# Editing an antibody against a DUF1877 protein

The target is a DUF1877 domain-containing protein from Betaproteobacteria.

Target sequence: MGMLVNVVVADPEDAGAIIESPKPIEEEWKGFESRGLDQAKFAMLHALLTGELFDEAMSDCGPVYAASEEGPWLMKLPDETVQQLARLDEDALDRVGEELAATEEFEADGWPSDAVMGFVNDLADLAGVARAQGRAMFVWMAADA

Starting antibody Fv, with heavy (H:) and light (L:) chains each numbered sequentially: VH: QVQLQQSGPELVRPGASVKMSCKASGYSILHYAMHWVKQRPGQALEWIGMIATLTGGTTLNQKFRGKATLNVDKSSNTAYMQLSSLTSEDSAVYYCARNLNGLRYWGQGTTLTVSS VL: DIQMTQSPASLSASVGETVTITCRASENINVLFTWYQQKQGKSPQLLVYNNDELYEGVPSRFSGSGSGTQFSLKINSLQPEDFGGYFCQHDYGNLLTFGGGTKLEVK

Co-folded model of the target and the binder:
Amino acid sequence: MGMLVNVVVADPEDAGAIIESPKPIEEEWKGFESRGLDQAKFAMLHALLTGELFDEAMSDCGPVYAASEEGPWLMKLPDETVQQLARLDEDALDRVGEELAATEEFEADGWPSDAVMGFVNDLADLAGVARAQGRAMFVWMAADA
Amino acid sequence: QVQLQQSGPELVRPGASVKMSCKASGYSILHYAMHWVKQRPGQALEWIGMIATLTGGTTLNQKFRGKATLNVDKSSNTAYMQLSSLTSEDSAVYYCARNLNGLRYWGQGTTLTVSS
Amino acid sequence: DIQMTQSPASLSASVGETVTITCRASENINVLFTWYQQKQGKSPQLLVYNNDELYEGVPSRFSGSGSGTQFSLKINSLQPEDFGGYFCQHDYGNLLTFGGGTKLEVK
Repeated sequence: MGMLVNVVVADPEDAGAIIESPKPIEEEWKGFESRGLDQAKFAMLHALLTGELFDEAMSDCGPVYAASEEGPWLMKLPDETVQQLARLDEDALDRVGEELAATEEFEADGWPSDAVMGFVNDLADLAGVARAQGRAMFVWMAADA
Repeated sequence: QVQLQQSGPELVRPGASVKMSCKASGYSILHYAMHWVKQRPGQALEWIGMIATLTGGTTLNQKFRGKATLNVDKSSNTAYMQLSSLTSEDSAVYYCARNLNGLRYWGQGTTLTVSS
Repeated sequence: DIQMTQSPASLSASVGETVTITCRASENINVLFTWYQQKQGKSPQLLVYNNDELYEGVPSRFSGSGSGTQFSLKINSLQPEDFGGYFCQHDYGNLLTFGGGTKLEVK
């Protein structure tokens, strides 16, 4: 998986500092690291949570900002995605994870089911933090091996 | 039902190393991070660190860098912690614990006694 | 480094009383508090997470509250099973720190 990803909780005004960071989770922002995530995967999750069509979910998970042609890139998760994730219990998270793992966005990229389940749980844990703090969630993406 | 079953008590000499285990049941260990916590008798809990069990990525409390090593065996659904260069200060109960939104599930603890 | 102060270290109370345990962080930066109960010889048990969210199955007589640098666990109308140890935890970034603990004893 080629893209290094940091998902973090921050105030909206921190977006500039986040996109310019060499690695946000090593700084002051609470978050987690993952690999191989992109806008389409978050849009698929948003669509599953909201019932939106995928094309609408892609629009809601945008725009994606670039620091340069070579990255890093930054997107803000829709507030509704964050709020929905923060409210799911473990049984609901298991169902969302199973449904997400069966989508083309994850199957075509060869994601093991365990990896998708772990991603959804990490994201839900962070969404609970974002909700408790009244803050947003950002996805920072960089090209890396 | 989610359970974390830890390995039994250990009695070791100063300077040795010990490896203790935390076997998960009722879920895949790869789906949640695993945390480790130390508690000396009558004292507060002390966070050692966590491992992102799918990737093997670790975050350690600075106090335990060089002391604790965290690992996972995916095939046995088991997390491990190794403690090295043991001293009497390492005598404690050690817990494994799993998130979500707080440490929800705890093992029963492994008692380590370091005795000369 | 953020310092955590949990108070009181020891507290005596009778069944039916209401008690409050407090944790304070040395700095007002993105502090989240989690509360645990620990009976002697047992593993900790989660009570409250994300400052004020009650974990499933925890009686409603427990509540978390607070803002800024100071957060409290309140136990209304103590029951015999509520005596024991209590610990707060805070997160700073991805690092966890526990408070020094409070021993709640029957008067």

All structures and binding outcomes here are computed predictions, not measurements.

## Trial 1: L:Asp91

In CDR-L3, L:Asp91 forms a salt bridge with the target's Lys30. Will changing L:aspartate 91 to tryptophan let the binder engage the target more strongly?

Result: No, predicted binding is about as strong, so the starting design remains the incumbent, the best so far. The ring packs against Lys30, perhaps offsetting the lost salt bridge.

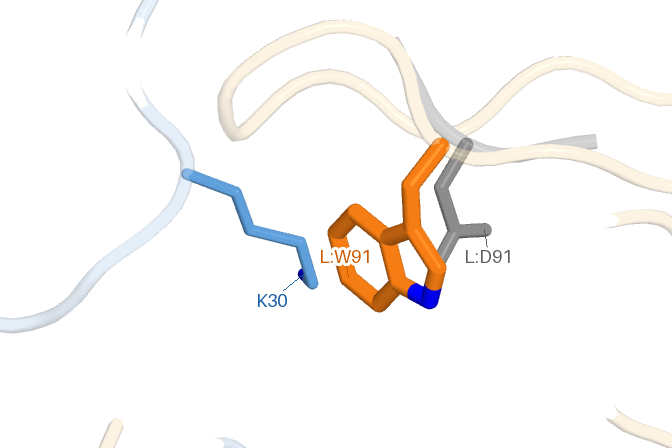
L:aspartate 91 to tryptophan beside target Lys30, with the old side chain gray, the new one orange and the target blue. These views use one predicted model apiece and draw its polar contacts as dashes; the description keeps to bonds found in a majority of the models.

## Trial 2: H:His31, H:Asn99, H:Leu103

The edits are H:histidine 31 to arginine, H:asparagine 99 to alanine and H:leucine 103 to phenylalanine. In CDR-H1, H:His31 hydrogen-bonds to target Asp114, packs against it and Met117, and bonds through its backbone to Asn121. H:Asn99 grazes Asp125, and H:Leu103 makes no stable contact. How should this variant rank against the incumbent?

Result: Far below it in predicted binding. H:Arg31 gains a salt bridge to Asp114, and neither CDR-H3 replacement holds the target. These contacts do not explain the drop.

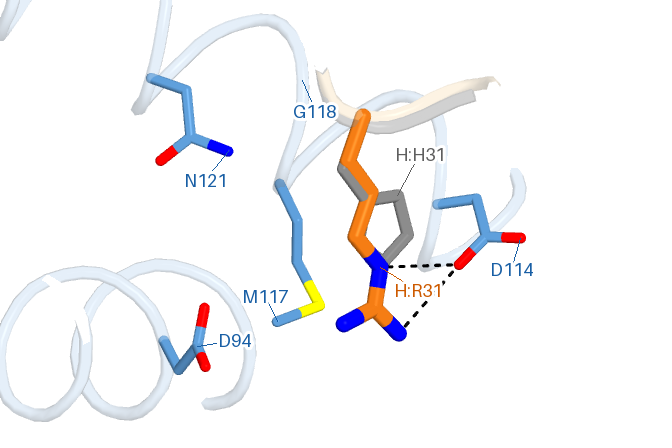
H:histidine 31 to arginine near target Asp114, Met117 and Asn121.

## Trial 3: H:Tyr32, L:Asn50, L:Asn94

This trial changes H:tyrosine 32 to histidine, L:asparagine 50 to isoleucine and L:asparagine 94 to glutamate. H:Tyr32 rests on target Asn121, while the asparagines hydrogen-bond to the backbones of Gly128 and Gly31, respectively. Is the variant predicted to be the better binder?

Result: No, predicted worse. H:His32 still meets Asn121, but L:Ile50 only packs against Gly128 and Ala132, and L:Glu94 loses contact. The missing hydrogen bonds may be the cost.

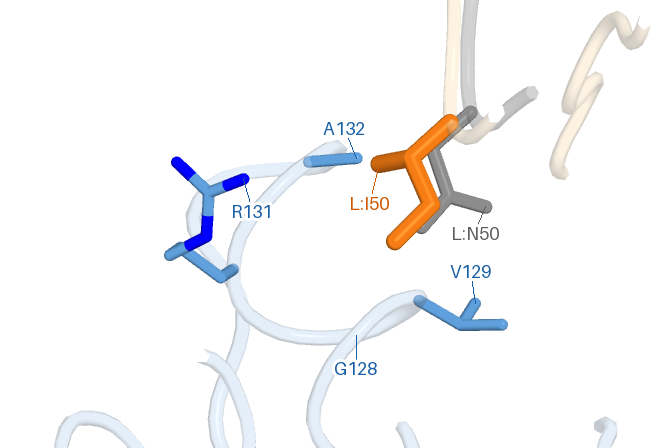
L:asparagine 50 to isoleucine near target Gly128 and Ala132.

## Trial 4: H:Tyr32, H:Arg98, H:Leu100, L:Asp91

The edits are H:tyrosine 32 to aspartate, H:arginine 98 to serine, H:leucine 100 to valine and L:aspartate 91 to methionine. The original residues meet target Asn121, Glu90, Asp125 and Lys30, respectively, the charged pairs forming salt bridges. Will the binder engage more strongly?

Result: No, far less strongly in the prediction, with no reliable placement on the target. Removing salt bridges while bringing an acid toward an acidic surface is a plausible cause.

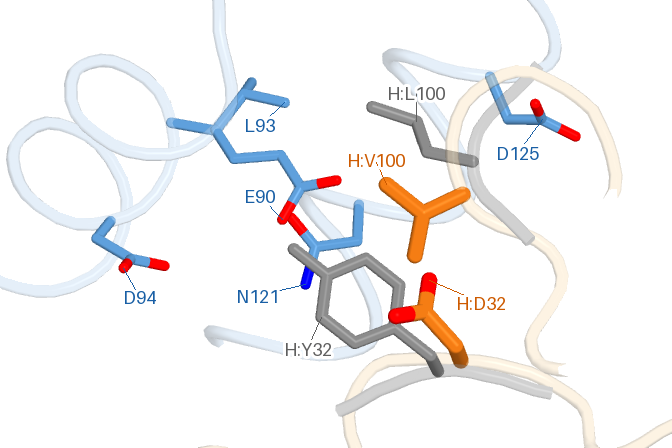
H:leucine 100 to valine and H:tyrosine 32 to aspartate, overlaid on the incumbent's pose near target Glu90, Asn121 and Asp125.

## Trial 5: H:His31

Here H:histidine 31 to asparagine is the only edit, replacing a ring that touches target Asp114 and Met117. Where should the variant rank?

Result: Below the incumbent in predicted binding. H:Asn31 keeps the Met117 packing and the backbone bond to Asn121. It no longer engages Asp114, which probably accounts for the decline.

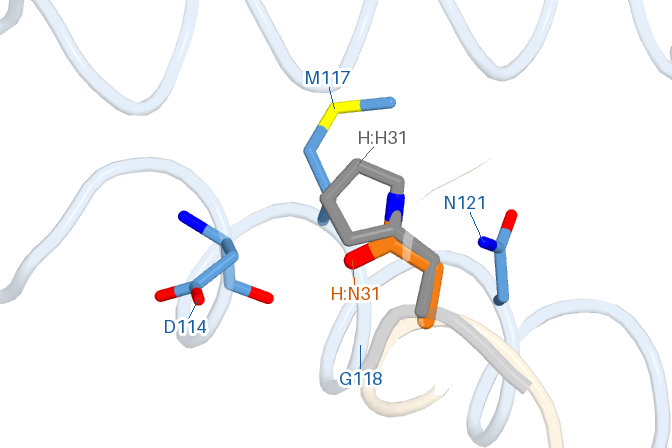
H:histidine 31 to asparagine near target Asp114, Met117 and Asn121.

## Trial 6: H:His31, H:Ala33, L:Asp91

This trial combines H:histidine 31 to serine, H:alanine 33 to serine and L:aspartate 91 to glutamate. H:His31 bonds to target Asp114, H:Ala33 has no steady partner, and L:Asp91 pairs with Lys30. Is this predicted to be the better binder?

Result: Yes, predicted better, and all three edits enter the incumbent. H:Ser31 bonds to Asp114's backbone, and nearby H:Ser28 now engages that residue too. The longer L:Glu91 adds packing to the Lys30 salt bridge, while H:Ser33 makes no stable contact. Either improved site could contribute.

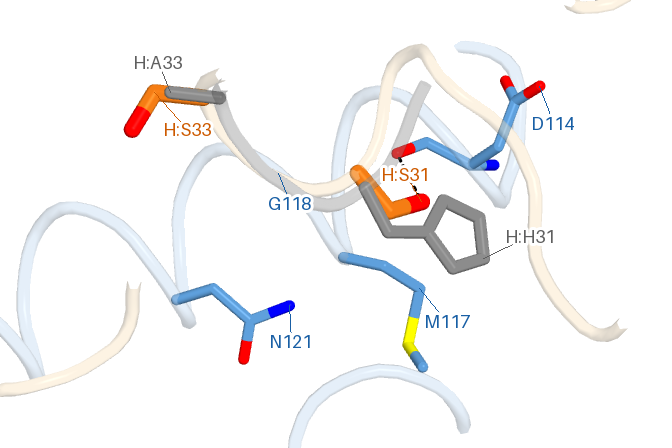
H:histidine 31 to serine and H:alanine 33 to serine, with target Asp114, Met117 and Asn121.

## Trial 7: H:Ser31, H:Thr55, H:Arg98

The edits are H:serine 31 to aspartate, H:threonine 55 to phenylalanine and H:arginine 98 to serine. The original residues contact target Asp114, Glu33 and Glu90, respectively. Will engagement strengthen?

Result: No, it is predicted to be far weaker, and the complex cannot be modelled with confidence. Repulsion from Asp114 and loss of the Glu90 salt bridge are plausible causes, though neither is tested alone.

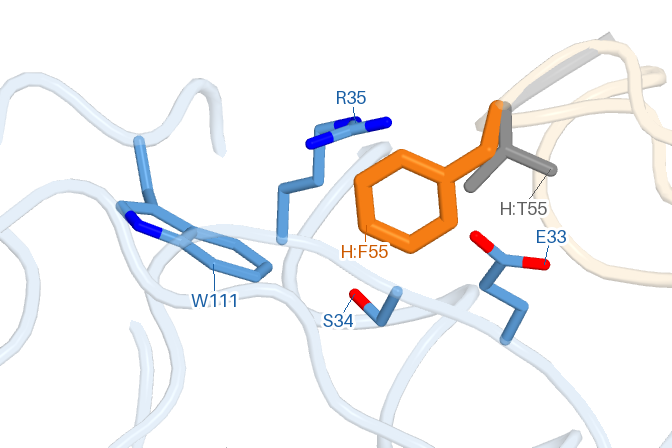
H:threonine 55 to phenylalanine, overlaid on the incumbent's pose near target Glu33, Ser34 and Trp111.

## Trial 8: L:Asn30

In CDR-L1, L:Asn30 packs against and hydrogen-bonds with target Gln133. How should L:asparagine 30 to histidine rank against the incumbent?

Result: Above it in predicted binding, so the edit is kept. L:His30 retains the backbone bond to Gln133 and packs against Arg135. Its flat ring probably offers that arginine a broader surface.

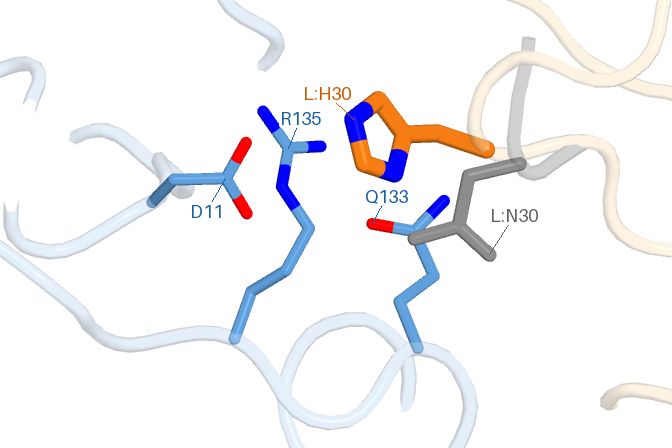
L:asparagine 30 to histidine near target Gln133 and Arg135.

## Trial 9: H:Ser31, H:Leu54, L:His30

Two reversions, H:serine 31 to histidine and L:histidine 30 to asparagine, accompany H:leucine 54 to glycine. The reverted sites face target Asp114 and Arg135, while H:Leu54 in CDR-H2 lies against Ala115, Gly118 and Phe119. Is the variant predicted to bind better?

Result: No, predicted worse. H:His31 regains its earlier contacts, but H:Ser28 releases Asp114, L:Asn30 misses Arg135, and H:Gly54 leaves its patch uncovered. The losses may add up.

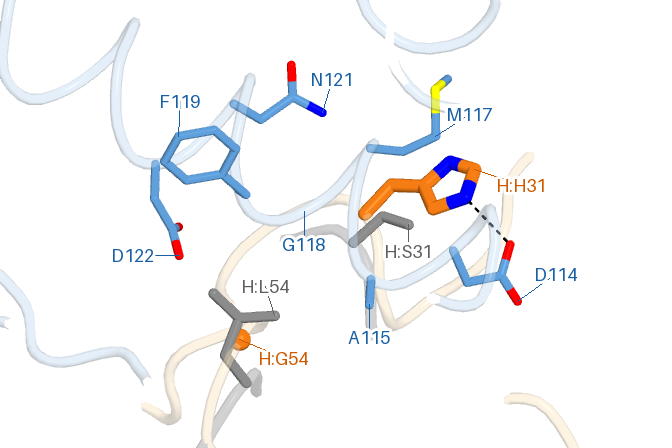
H:serine 31 to histidine and H:leucine 54 to glycine near target Asp114, Ala115, Gly118 and Phe119.

## Trial 10: H:Leu54

H:Leu54 covers Ala115, Gly118 and Phe119 on a target helix. Will changing H:leucine 54 to tryptophan strengthen engagement?

Result: Yes, binding is predicted to be stronger, and this becomes the incumbent. H:Trp54 keeps that packing, extends to Phe32, Ser34 and Trp111, and hydrogen-bonds to Asp122 and the Gly118 backbone. Filling the space between helix and strand apparently outweighs contacts lost at H:Ser31 and H:Asn101.

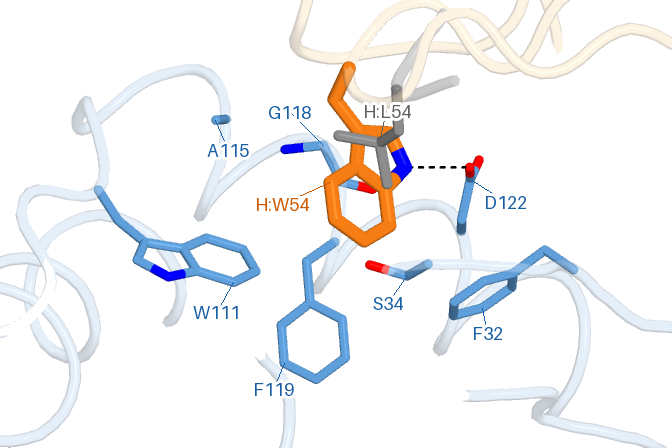
H:leucine 54 to tryptophan among target Phe32, Trp111, Phe119 and Asp122.

## Trial 11: H:Trp54

The edit is H:tryptophan 54 to glycine, removing the side chain between target Phe32, Trp111 and Phe119. Where should this variant rank?

Result: Far below the incumbent in predicted binding. H:Gly54 holds nothing, and hydrogen bonds gained elsewhere, including H:Thr53 to Asp122, do not compensate. This pocket appears to need filling.

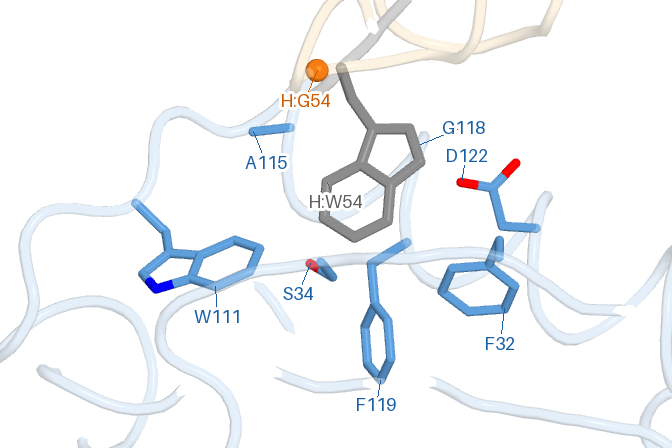
H:tryptophan 54 to glycine among target Phe32, Trp111, Phe119 and Asp122.

## Trial 12: H:Ser33, H:Thr55, H:Arg98, L:His30

The edits are H:serine 33 to arginine, H:threonine 55 to aspartate, H:arginine 98 to lysine and L:histidine 30 to glutamine. In the incumbent, these residues contact target Asp122, Ser34, Glu90, and Gln133 with Arg135, respectively. Is the variant predicted to be better?

Result: No, predicted far worse, although H:Arg33 forms a salt bridge with Asp122 and H:Lys98 preserves the one with Glu90. H:Asp55 only brushes the like-charged Glu33, L:Gln30 loses its packing, and H:Trp54 lets go of Phe32 and Ser34. A disturbed pocket may be partly responsible.

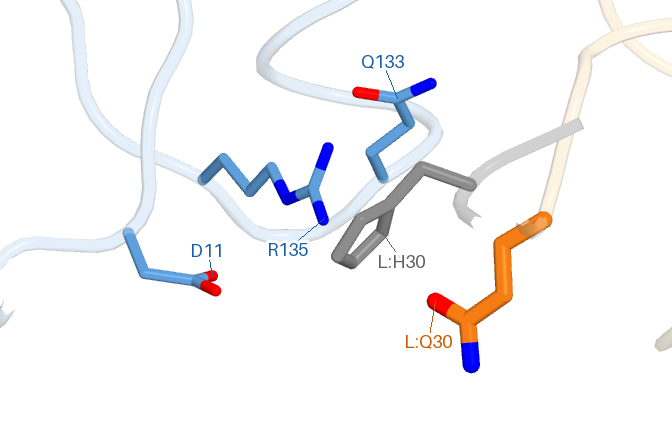
L:histidine 30 to glutamine near target Gln133 and Arg135.

## Trial 13: H:Trp54, H:Leu100, H:Asn101, L:Leu32

This trial joins H:tryptophan 54 to glycine with H:leucine 100 to phenylalanine, H:asparagine 101 to serine and L:leucine 32 to valine. H:Trp54 fills the pocket, both CDR-H3 residues meet target Asp125, and L:Leu32 touches Val129, Ala132 and Gln133. Will the binder engage more strongly?

Result: No, less strongly in the prediction. The pocket empties, and L:Val32 touches only Val129. However, H:Phe100 also reaches Leu93 and Ala124, and H:Ser101 adds a side-chain bond to Asp125, which may explain why the drop is smaller than with glycine alone.

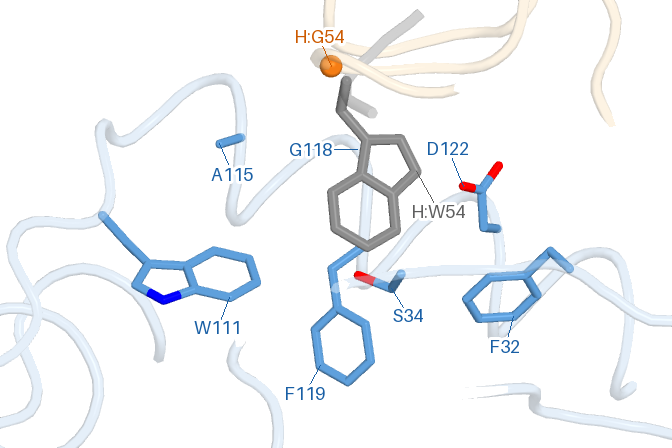
H:tryptophan 54 to glycine beside target Ala115, Gly118 and Phe119.

## Trial 14: H:Ala52, H:Trp54, L:Val31, L:Leu32

The edits are H:alanine 52 to asparagine, H:tryptophan 54 to arginine, L:valine 31 to leucine and L:leucine 32 to valine. H:Ala52 grazes target Asp122, H:Trp54 occupies the adjacent pocket, L:Val31 has no steady partner, and L:Leu32 spans Val129, Ala132 and Gln133. How should the variant rank?

Result: Above the incumbent in predicted binding, so all four edits are kept. H:Arg54 packs against Ala115, Gly118 and Phe119, hydrogen-bonds to Ser34 and forms a salt bridge with Asp122, which H:Asn52 also bonds. L:Leu31 stays clear of the target, and L:Val32 touches only Gln133. Arginine plausibly supplies both bulk and complementary charge, but its contribution is not isolated.

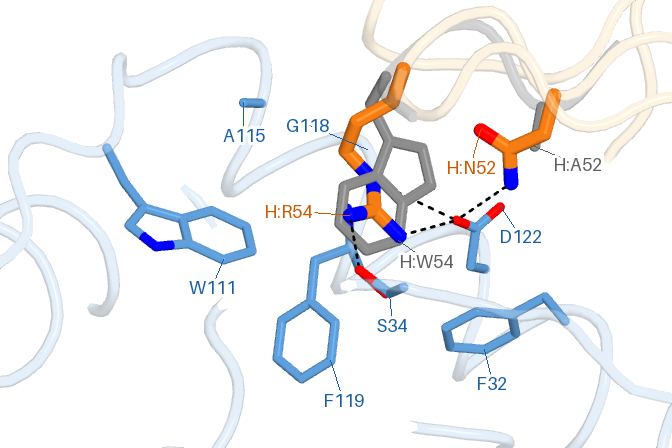
H:tryptophan 54 to arginine and H:alanine 52 to asparagine near target Ser34, Phe119 and Asp122.

## What this target wants from a binder

The best design comes from trial 14. It has a confidently modelled interface and is predicted to bind far better than the start.

Final sequence: VH: QVQLQQSGPELVRPGASVKMSCKASGYSILSYSMHWVKQRPGQALEWIGMINTRTGGTTLNQKFRGKATLNVDKSSNTAYMQLSSLTSEDSAVYYCARNLNGLRYWGQGTTLTVSS VL: DIQMTQSPASLSASVGETVTITCRASENIHLVFTWYQQKQGKSPQLLVYNNDELYEGVPSRFSGSGSGTQFSLKINSLQPEDFGGYFCQHEYGNLLTFGGGTKLEVK

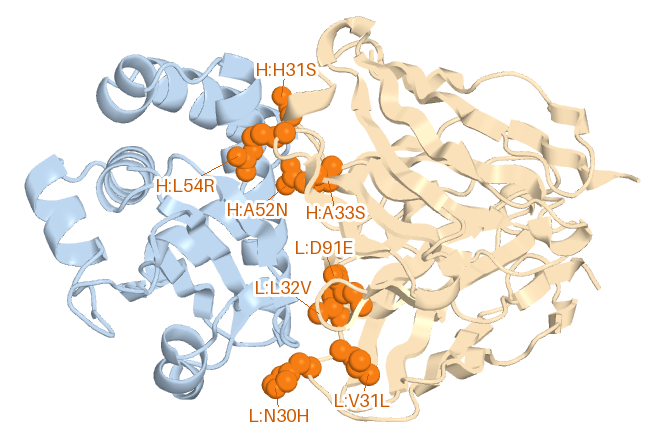
The whole final complex, with the target pale blue, the binder pale orange and side chains that differ from the start as orange spheres.

The predictions favor a large side chain at H:54 that covers target Ala115, Gly118 and Phe119 and bonds to Asp122. Both tryptophan and, alongside H:Asn52, arginine do this. The surrounding acidic surface appears to suit hydrogen-bond donors and well-placed positive charges: H:Ser28 and H:Ser31 at Asp114, H:Asn99 and H:Asn101 at Asp125, and H:Arg98 and H:Arg104 at Glu90.

On the light chain, the favored design has a histidine ring at L:30 against Arg135, glutamate at L:91 against Lys30, and asparagines at L:50 and L:94 bonding to the target's backbone.

The clearest things to avoid are glycine at H:54 and asparagine at H:31. Combined edits also argue, less directly, against acids at H:31, H:32 or H:55 and against replacing H:Arg98. A new salt bridge does not by itself ensure better predicted binding.